# Editing a nanobody against a Tad2 family protein

The target was a Thoeris anti-defense Tad2 family protein from Limosilactobacillus, or possibly one domain of it.

Target sequence: MKISEAIEKAEKAGTNRGIRQTTKWEDLRIVPTDTDKCCLVYEGDKLLSSRWNPKKEDLVADDWTLA

Its site combined a loop bearing a tryptophan among charged residues with a nearby pair of strand leucines. The binder was a 126-residue nanobody, numbered sequentially here rather than by an antibody scheme.

Starting nanobody: DVQLVESGGGLVQAGGSLRVSCAASGRTSSLDYTGWFRQAPGKEREFVAAIRLSRGRTYYADSVKGRFTISRDSAKNTVYLQMNSLKPEDTAVYYCAATTTFPESKYELYRLANYWGQGTQVTVSS

Here is the predicted structure of the unmutated complex.
Amino acid sequence: MKISEAIEKAEKAGTNRGIRQTTKWEDLRIVPTDTDKCCLVYEGDKLLSSRWNPKKEDLVADDWTLA
Amino acid sequence: DVQLVESGGGLVQAGGSLRVSCAASGRTSSLDYTGWFRQAPGKEREFVAAIRLSRGRTYYADSVKGRFTISRDSAKNTVYLQMNSLKPEDTAVYYCAATTTFPESKYELYRLANYWGQGTQVTVSS
């Protein structure tokens, strides 16, 4: 699914686990926020970064799903 | 200034086990991901397994999950691939690769690897 749909479905699921790409490492996930924390990057349960830095190909990808 | 050397390949019967090693030398402190790829005759190099050295996270191709284990000995700067329940389809040259950057996928690990070893042959007879 596209990134925007994945974000909406992940928020409705209420798990706070965010989204991931099926073509990337299975434990690499993004937690979007509406705050100045921006989008968080996790490896499993470990916070890797508070600044997700996507490429254009990530934004337009159709491989997004719930984490 | 980093060299990767594979070892431990050989001939083994189907159902058997073998451990291959990837020894890193030189300025190894910048390495973070080390992975194994394999190439059978007439085929493209394919992903087998990877380990993130800084956190010990491991990743496997579906074809090897439950049979192969990647591990690390940080004191020896060596990454191992323990291969159990070997099948003739596992016959290939096994290459290790390493990155100084954060690859987000097996595809990025392959494309962005700074260092490659020379390969070690694994042959599984029926």
């Amino acid at each position: 699914m596209k990134i925007s749909e994945a974000i909406e479905k992940a928020e409705k699921a209420g798990t706070n686990r965010g989204i991931r790409q099926t073509t990337k490492w299975e434990d690499l996930r993004i937690v979007p926020t509406d705050t100045d924390k921006c989008c968080l990057v996790y490896e499993g349960d470990k916070l890797l970064s508070s600044r997700w830095n996507p490429k254009k190909e990530d934004l337009v990808a159709d491989d997004w799903t719930l984490a | 200034d980093v060299q990767l050397v594979e070892s431990g390949g050989g001939l083994v019967q189907a159902g058997g086990s073998l451990r291959v090693s990837c020894a890193a030398s030189g300025r190894t402190s910048s390495l973070d991901y080390t992975g194994w790829f394999r190439q059978a005759p007439g085929k493209e190099r394919e992903f087998v397994a990877a380990i993130r050295l800084s956190r010990g996270r491991t990743y496997y191709a579906d074809s090897v999950k439950g049979r192969f284990t990647i591990s690390r000995d940080s004191a020896k700067n060596t990454v191992y691939l323990q291969m159990n329940s070997l099948k003739p389809e596992d016959t290939a040259v096994y290459y290790c690769a390493a990155t100084t950057t954060f690859p987000e996928s097996k595809y990025e690990l392959y494309r962005l690897a700074n260092y490659w070893g020379q390969g070690t042959q694994v042959t599984v007879s029926s």

At the start, binder residues Y33, F47, Y59, K106 and L109 surrounded target W25. In CDR2, R52 and R55 formed salt bridges with target E43, while R57 and Y59 engaged target D27. CDR3 placed F102 against target L28 and L48 and paired E104 with target K24. All structures and binding effects described here were computed, not measured.

## 1. L112K

The first candidate, L112K, ranked about level with the starting design, which remained the baseline. The CDR3 leucine had no stable target contact, and the lysine sat near target K55, a like charge, at no evident cost.

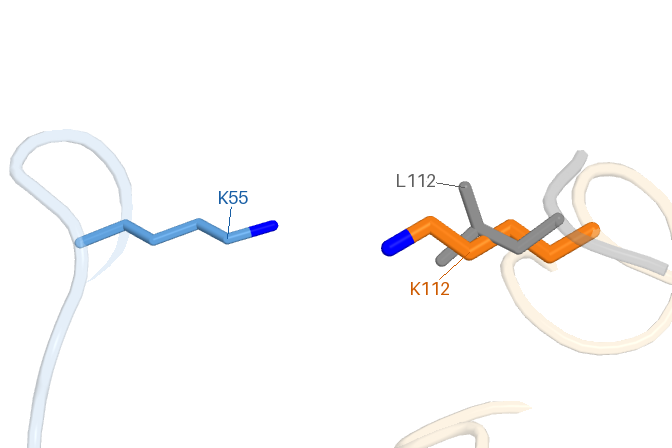
L112K is shown near target K55, with the old side chain gray, the new one orange and target residues blue. The close-ups each come from a single predicted structure, whose polar contacts are dashed; the discussion ignores those that don't recur across predictions.

## 2. F102L

F102L was predicted to bind far more weakly than the baseline. The phenylalanine had rested against target L28 and L48, and with leucine the nanobody could not be placed reliably. This hydrophobic patch may need the broad face of a ring.

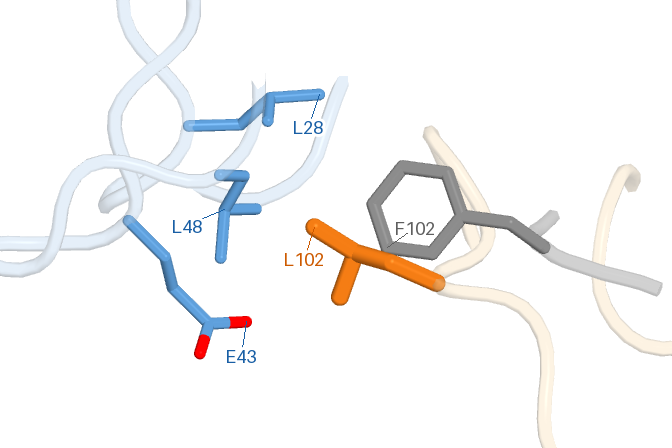
F102L is shown with target L28, E43 and L48.

## 3. T101S

T101S scored above the starting design and became the baseline. Neither residue at this CDR3 position made lasting contact with the target, so the contacts did not explain the gain. Losing a methyl group beside binder F102 may have let the loop settle more easily.

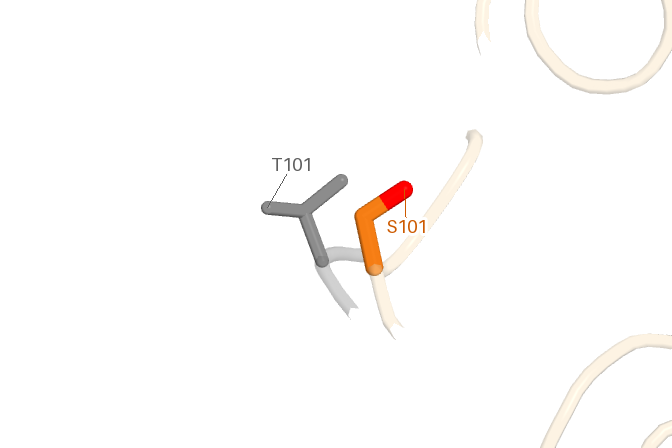
T101S is shown with no target residue near enough to draw.

## 4. Y59M/F102I/E104Q

Y59M/F102I/E104Q ranked far worse than the baseline. It removed the hydroxyl that bonded to target D27, the ring against target L28 and L48, and the charge paired with target K24. No dependable binding mode emerged, and any of these losses could have contributed.

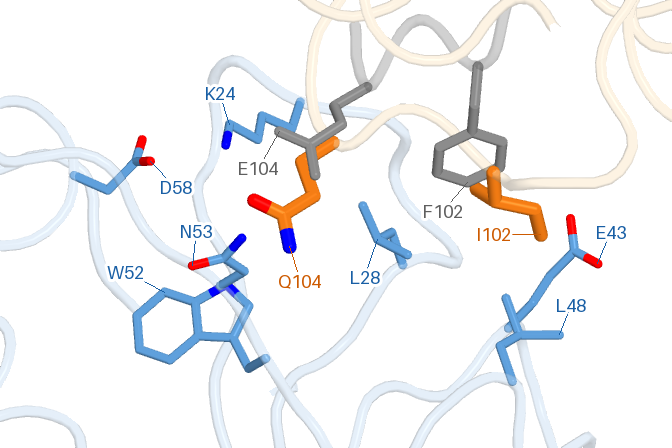
E104Q and F102I appear with target K24, L28, E43, L48, W52, N53 and D58.

## 5. S105T

With S105T, the candidate scored far below the baseline. The CDR3 serine had lain against target K24, and the threonine variant had no convincing placement. Because threonine keeps the hydroxyl, its extra methyl probably crowded the contact or strained the loop backbone.

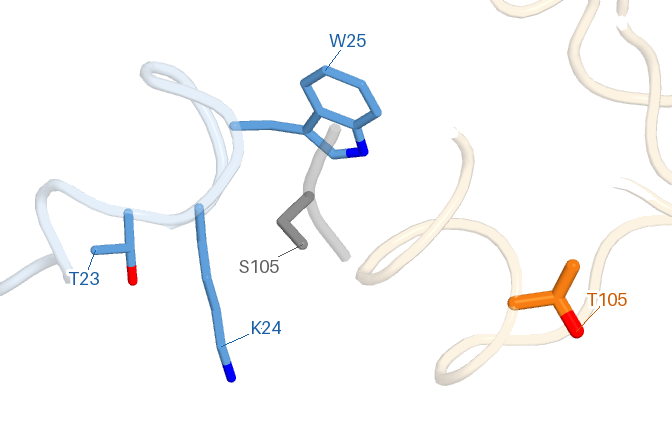
S105T is overlaid on the earlier design's pose beside target T23, K24 and W25.

## 6. R55Q/Y59W/S105I

R55Q/Y59W/S105I was predicted to bind much more weakly. Glutamine could not keep the salt bridge to target E43, tryptophan lacked the hydroxyl for target D27, and isoleucine added bulk beside target K24. The modeled complex was uncertain, and these effects could not be separated.

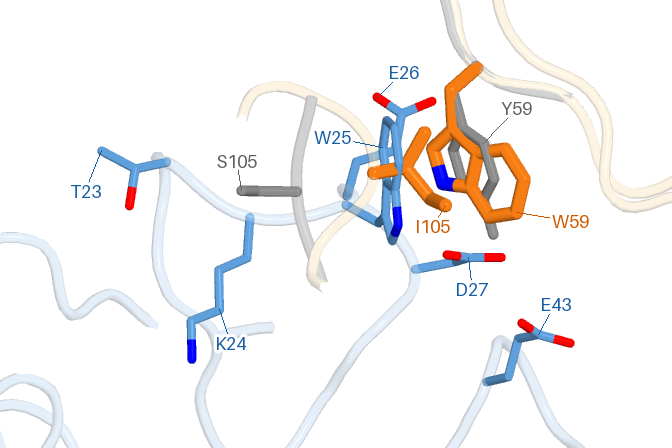
Y59W and S105I are overlaid on the earlier pose with target T23 through D27 and E43.

## 7. Y33R

The CDR1 edit Y33R ranked far worse than the baseline. Tyrosine had formed part of the wall around target W25, and the arginine variant found no reliable orientation. In this background, at least, a flexible cation seemed a poor substitute for the ring.

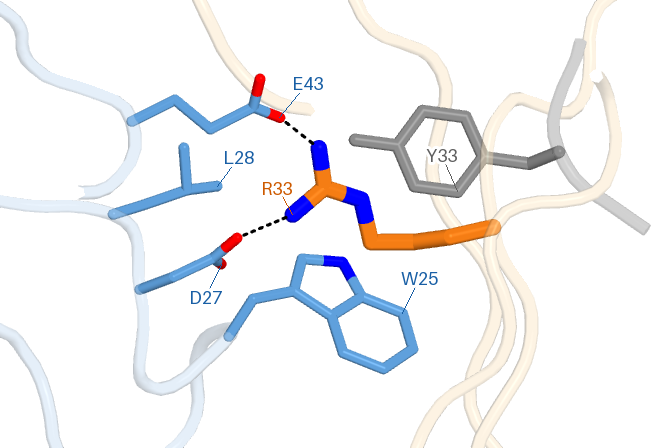
Y33R is shown with target W25, D27, L28 and E43.

## 8. R52K/Y59S/S105V

R52K/Y59S/S105V scored far below the baseline. Lysine kept the charge but not the guanidinium that had paired with target E43, serine was probably too short to reach target W25 and D27, and valine added a branch beside target K24. Without a trustworthy structure, none could be singled out.

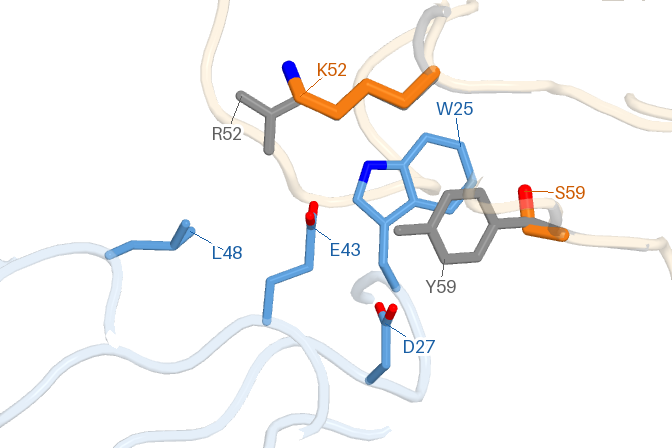
Y59S and R52K are superimposed on the earlier pose with target W25, D27, E43 and L48.

## 9. S105Y

The S105Y candidate was predicted to bind far more weakly. A large ring replaced the serine against target K24, and the binding geometry became uncertain. Together with the threonine result, this suggested that position 105 had little room to spare.

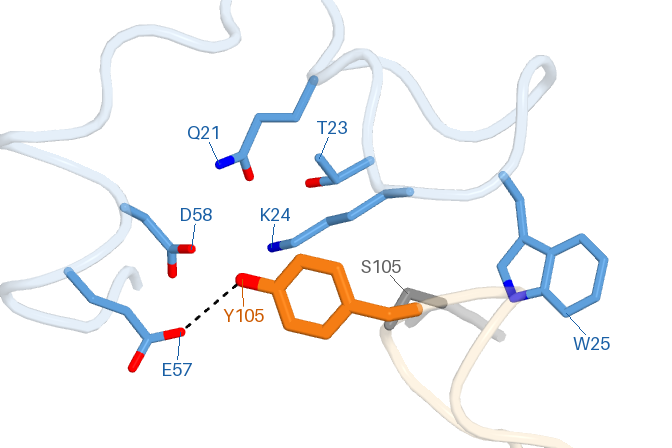
S105Y appears among target Q21, T23, K24, W25, E57 and D58.

## 10. F102L/S105L/K106L

F102L/S105L/K106L ranked much worse than the baseline. The original residues had touched the target's leucine pair, K24 and W25, respectively, and their replacements gave no credible complex. F102L had already been costly alone, and more hydrophobic surface in CDR3 did not rescue it.

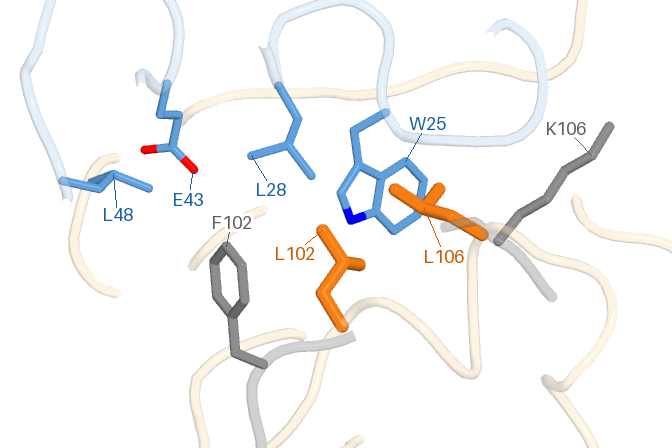
F102L and K106L are laid onto the earlier pose with target W25, L28, E43 and L48.

## 11. P103V

P103V was predicted to bind more tightly and joined T101S in the baseline. Valine kept the backbone hydrogen bond that proline had made to target W25, while binder L109 lost its contact with that tryptophan. The contacts offered no reason for the gain, though releasing proline's backbone constraint may have helped CDR3 fit.

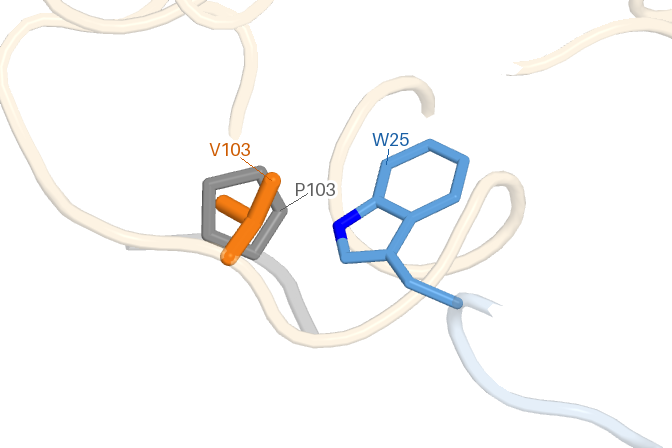
P103V is shown beside target W25.

## 12. Y59R

Y59R scored far below the new baseline. Tyrosine had lain along target W25, E26 and D27, hydrogen bonding to the last. Arginine still touched W25 and formed salt bridges with target D27 and E43, and binder K65 gained one with target E26.

However, binder R55 lost its packing on E43 and its hydrogen bond to that residue's backbone, and binder R57 no longer packed against D27. The added arginine probably competed with its neighbors for acids they already served.

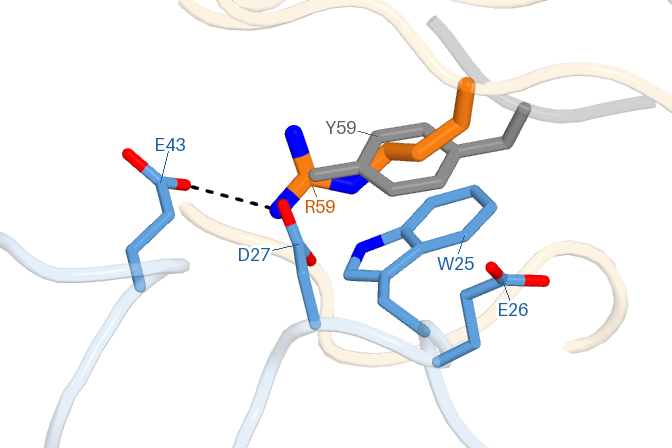
Y59R is shown with target W25, E26, D27 and E43.

## 13. L112K

Added to T101S/P103V, L112K scored about the same as the baseline and was not kept. Neither leucine nor lysine held a target contact here, consistent with a tolerant position at the rim of the interface.

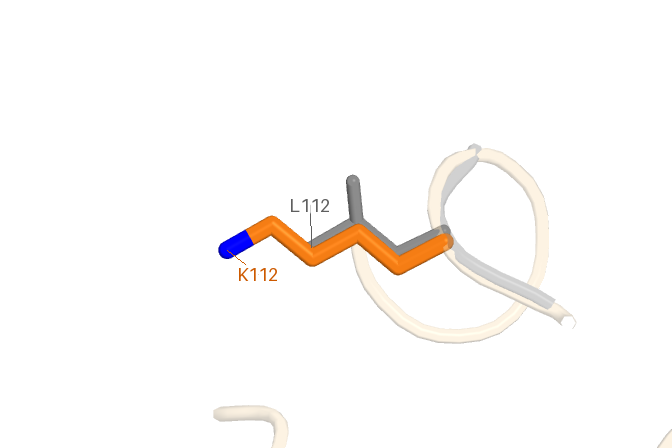
L112K is shown with no target residue within drawing range.

## 14. Y33R/T99V/Y107E

Y33R/T99V/Y107E ranked far worse than the baseline. R33 preserved the packing against target W25 and added a salt bridge to target E43, but the nanobody shifted on the site. In CDR3, position 99 had no persistent contact before or after, and E107 lost the tyrosine's glancing touch on target T23. A new acid might have disturbed the loop, although no single edit could be blamed.

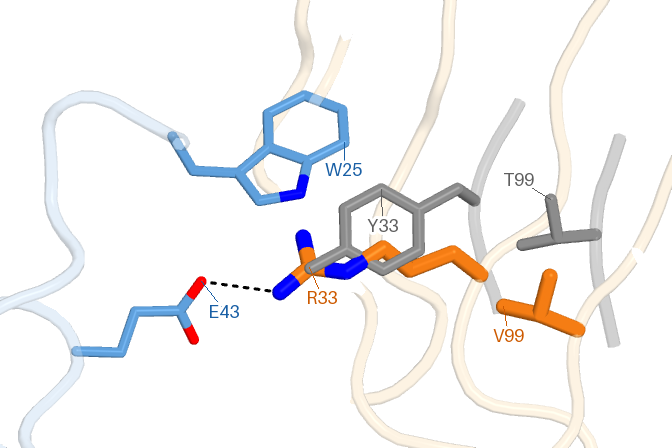
Y33R and T99V are shown with target W25 and E43.

## 15. Y33R/Y107E/L112K

Y33R/Y107E/L112K ranked roughly even with the baseline, which stayed in place. Like the tyrosine before it, R33 lay against target W25, now joined by binder A50 and L109. E107 gave up the faint contact with target T23, and position 112 remained unengaged. Both Y33R and Y107E could therefore be tolerated in some company.

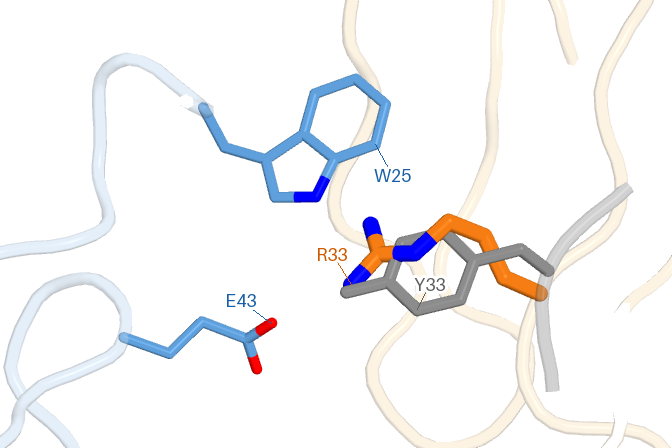
Y33R appears beside target W25 and E43.

## 16. R57S

R57S was predicted to bind more weakly and was not carried forward. The CDR2 arginine had packed against target D27 and E43 and formed a salt bridge with D27, whereas serine only grazed them. Binder R55 also lost its hydrogen bond to the E43 backbone. Reach and positive charge both seemed useful against this acidic patch.

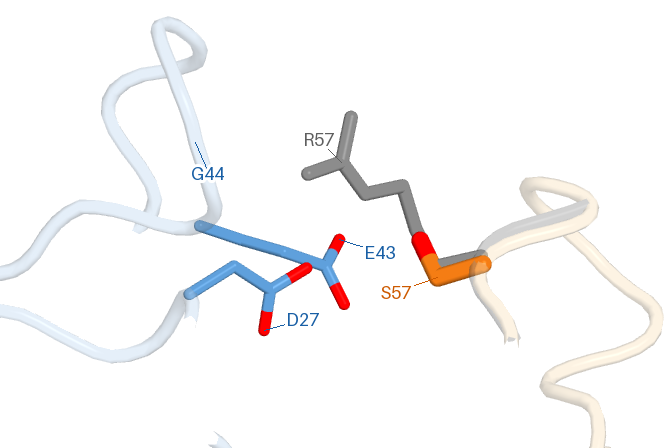
R57S is shown with target D27, E43 and G44.

## 17. Y33R/T99V/L112K

Y33R/T99V/L112K scored above the baseline and replaced it. R33 kept the contact with target W25 and formed a salt bridge with target E43. Position 99 still made no regular contact, and K112 approached the like charge of target K55. Elsewhere, binder A50 and L109 closed against W25, and framework K65 paired with target E26.

Fuller enclosure of the tryptophan and better charge pairing may together explain the gain. The credit belonged to the combination, since the R33 salt bridge had also appeared in candidate 14, which ranked far worse.

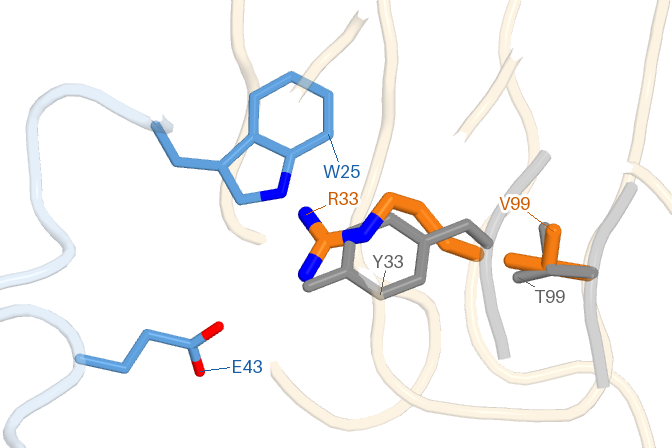
Y33R and T99V are drawn with target W25 and E43.

## The final design and what the target wants

Candidate 17 was the best overall, carrying Y33R/T99V/T101S/P103V/L112K. It ranked far better than the starting nanobody, and its interface was predicted with confidence.

Final sequence: DVQLVESGGGLVQAGGSLRVSCAASGRTSSLDRTGWFRQAPGKEREFVAAIRLSRGRTYYADSVKGRFTISRDSAKNTVYLQMNSLKPEDTAVYYCAAVTSFVESKYELYRKANYWGQGTQVTVSS

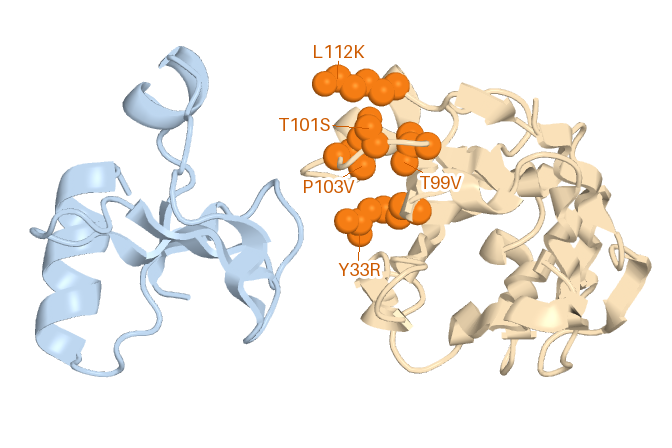
The final complex is shown with the target pale blue, the binder pale orange and side chains that differ from the start as orange spheres.

The predictions favored a binder that enclosed target W25, here with R33, F47, A50, Y59, K106 and L109, while the backbone at positions 103 and 104 hydrogen bonded to it. Target D27 and E43 were suited by long, positive side chains at binder positions 52, 55 and 57, though only 57 was tested alone, and by tyrosine at 59. The target's leucine pair favored an aromatic ring at binder position 102. Target K24 was met by a small serine at 105 and by glutamate at 104, whose separate contribution was not tested.

Predicted gains came from serine at 101 and valine at 103, perhaps through loop shape, and from arginine at 33 only when combined with V99 and K112. The models argued against enlarging S105, swapping F102 for an aliphatic residue, shortening R57, or trading Y59 for another positive charge, even one that made new salt bridges.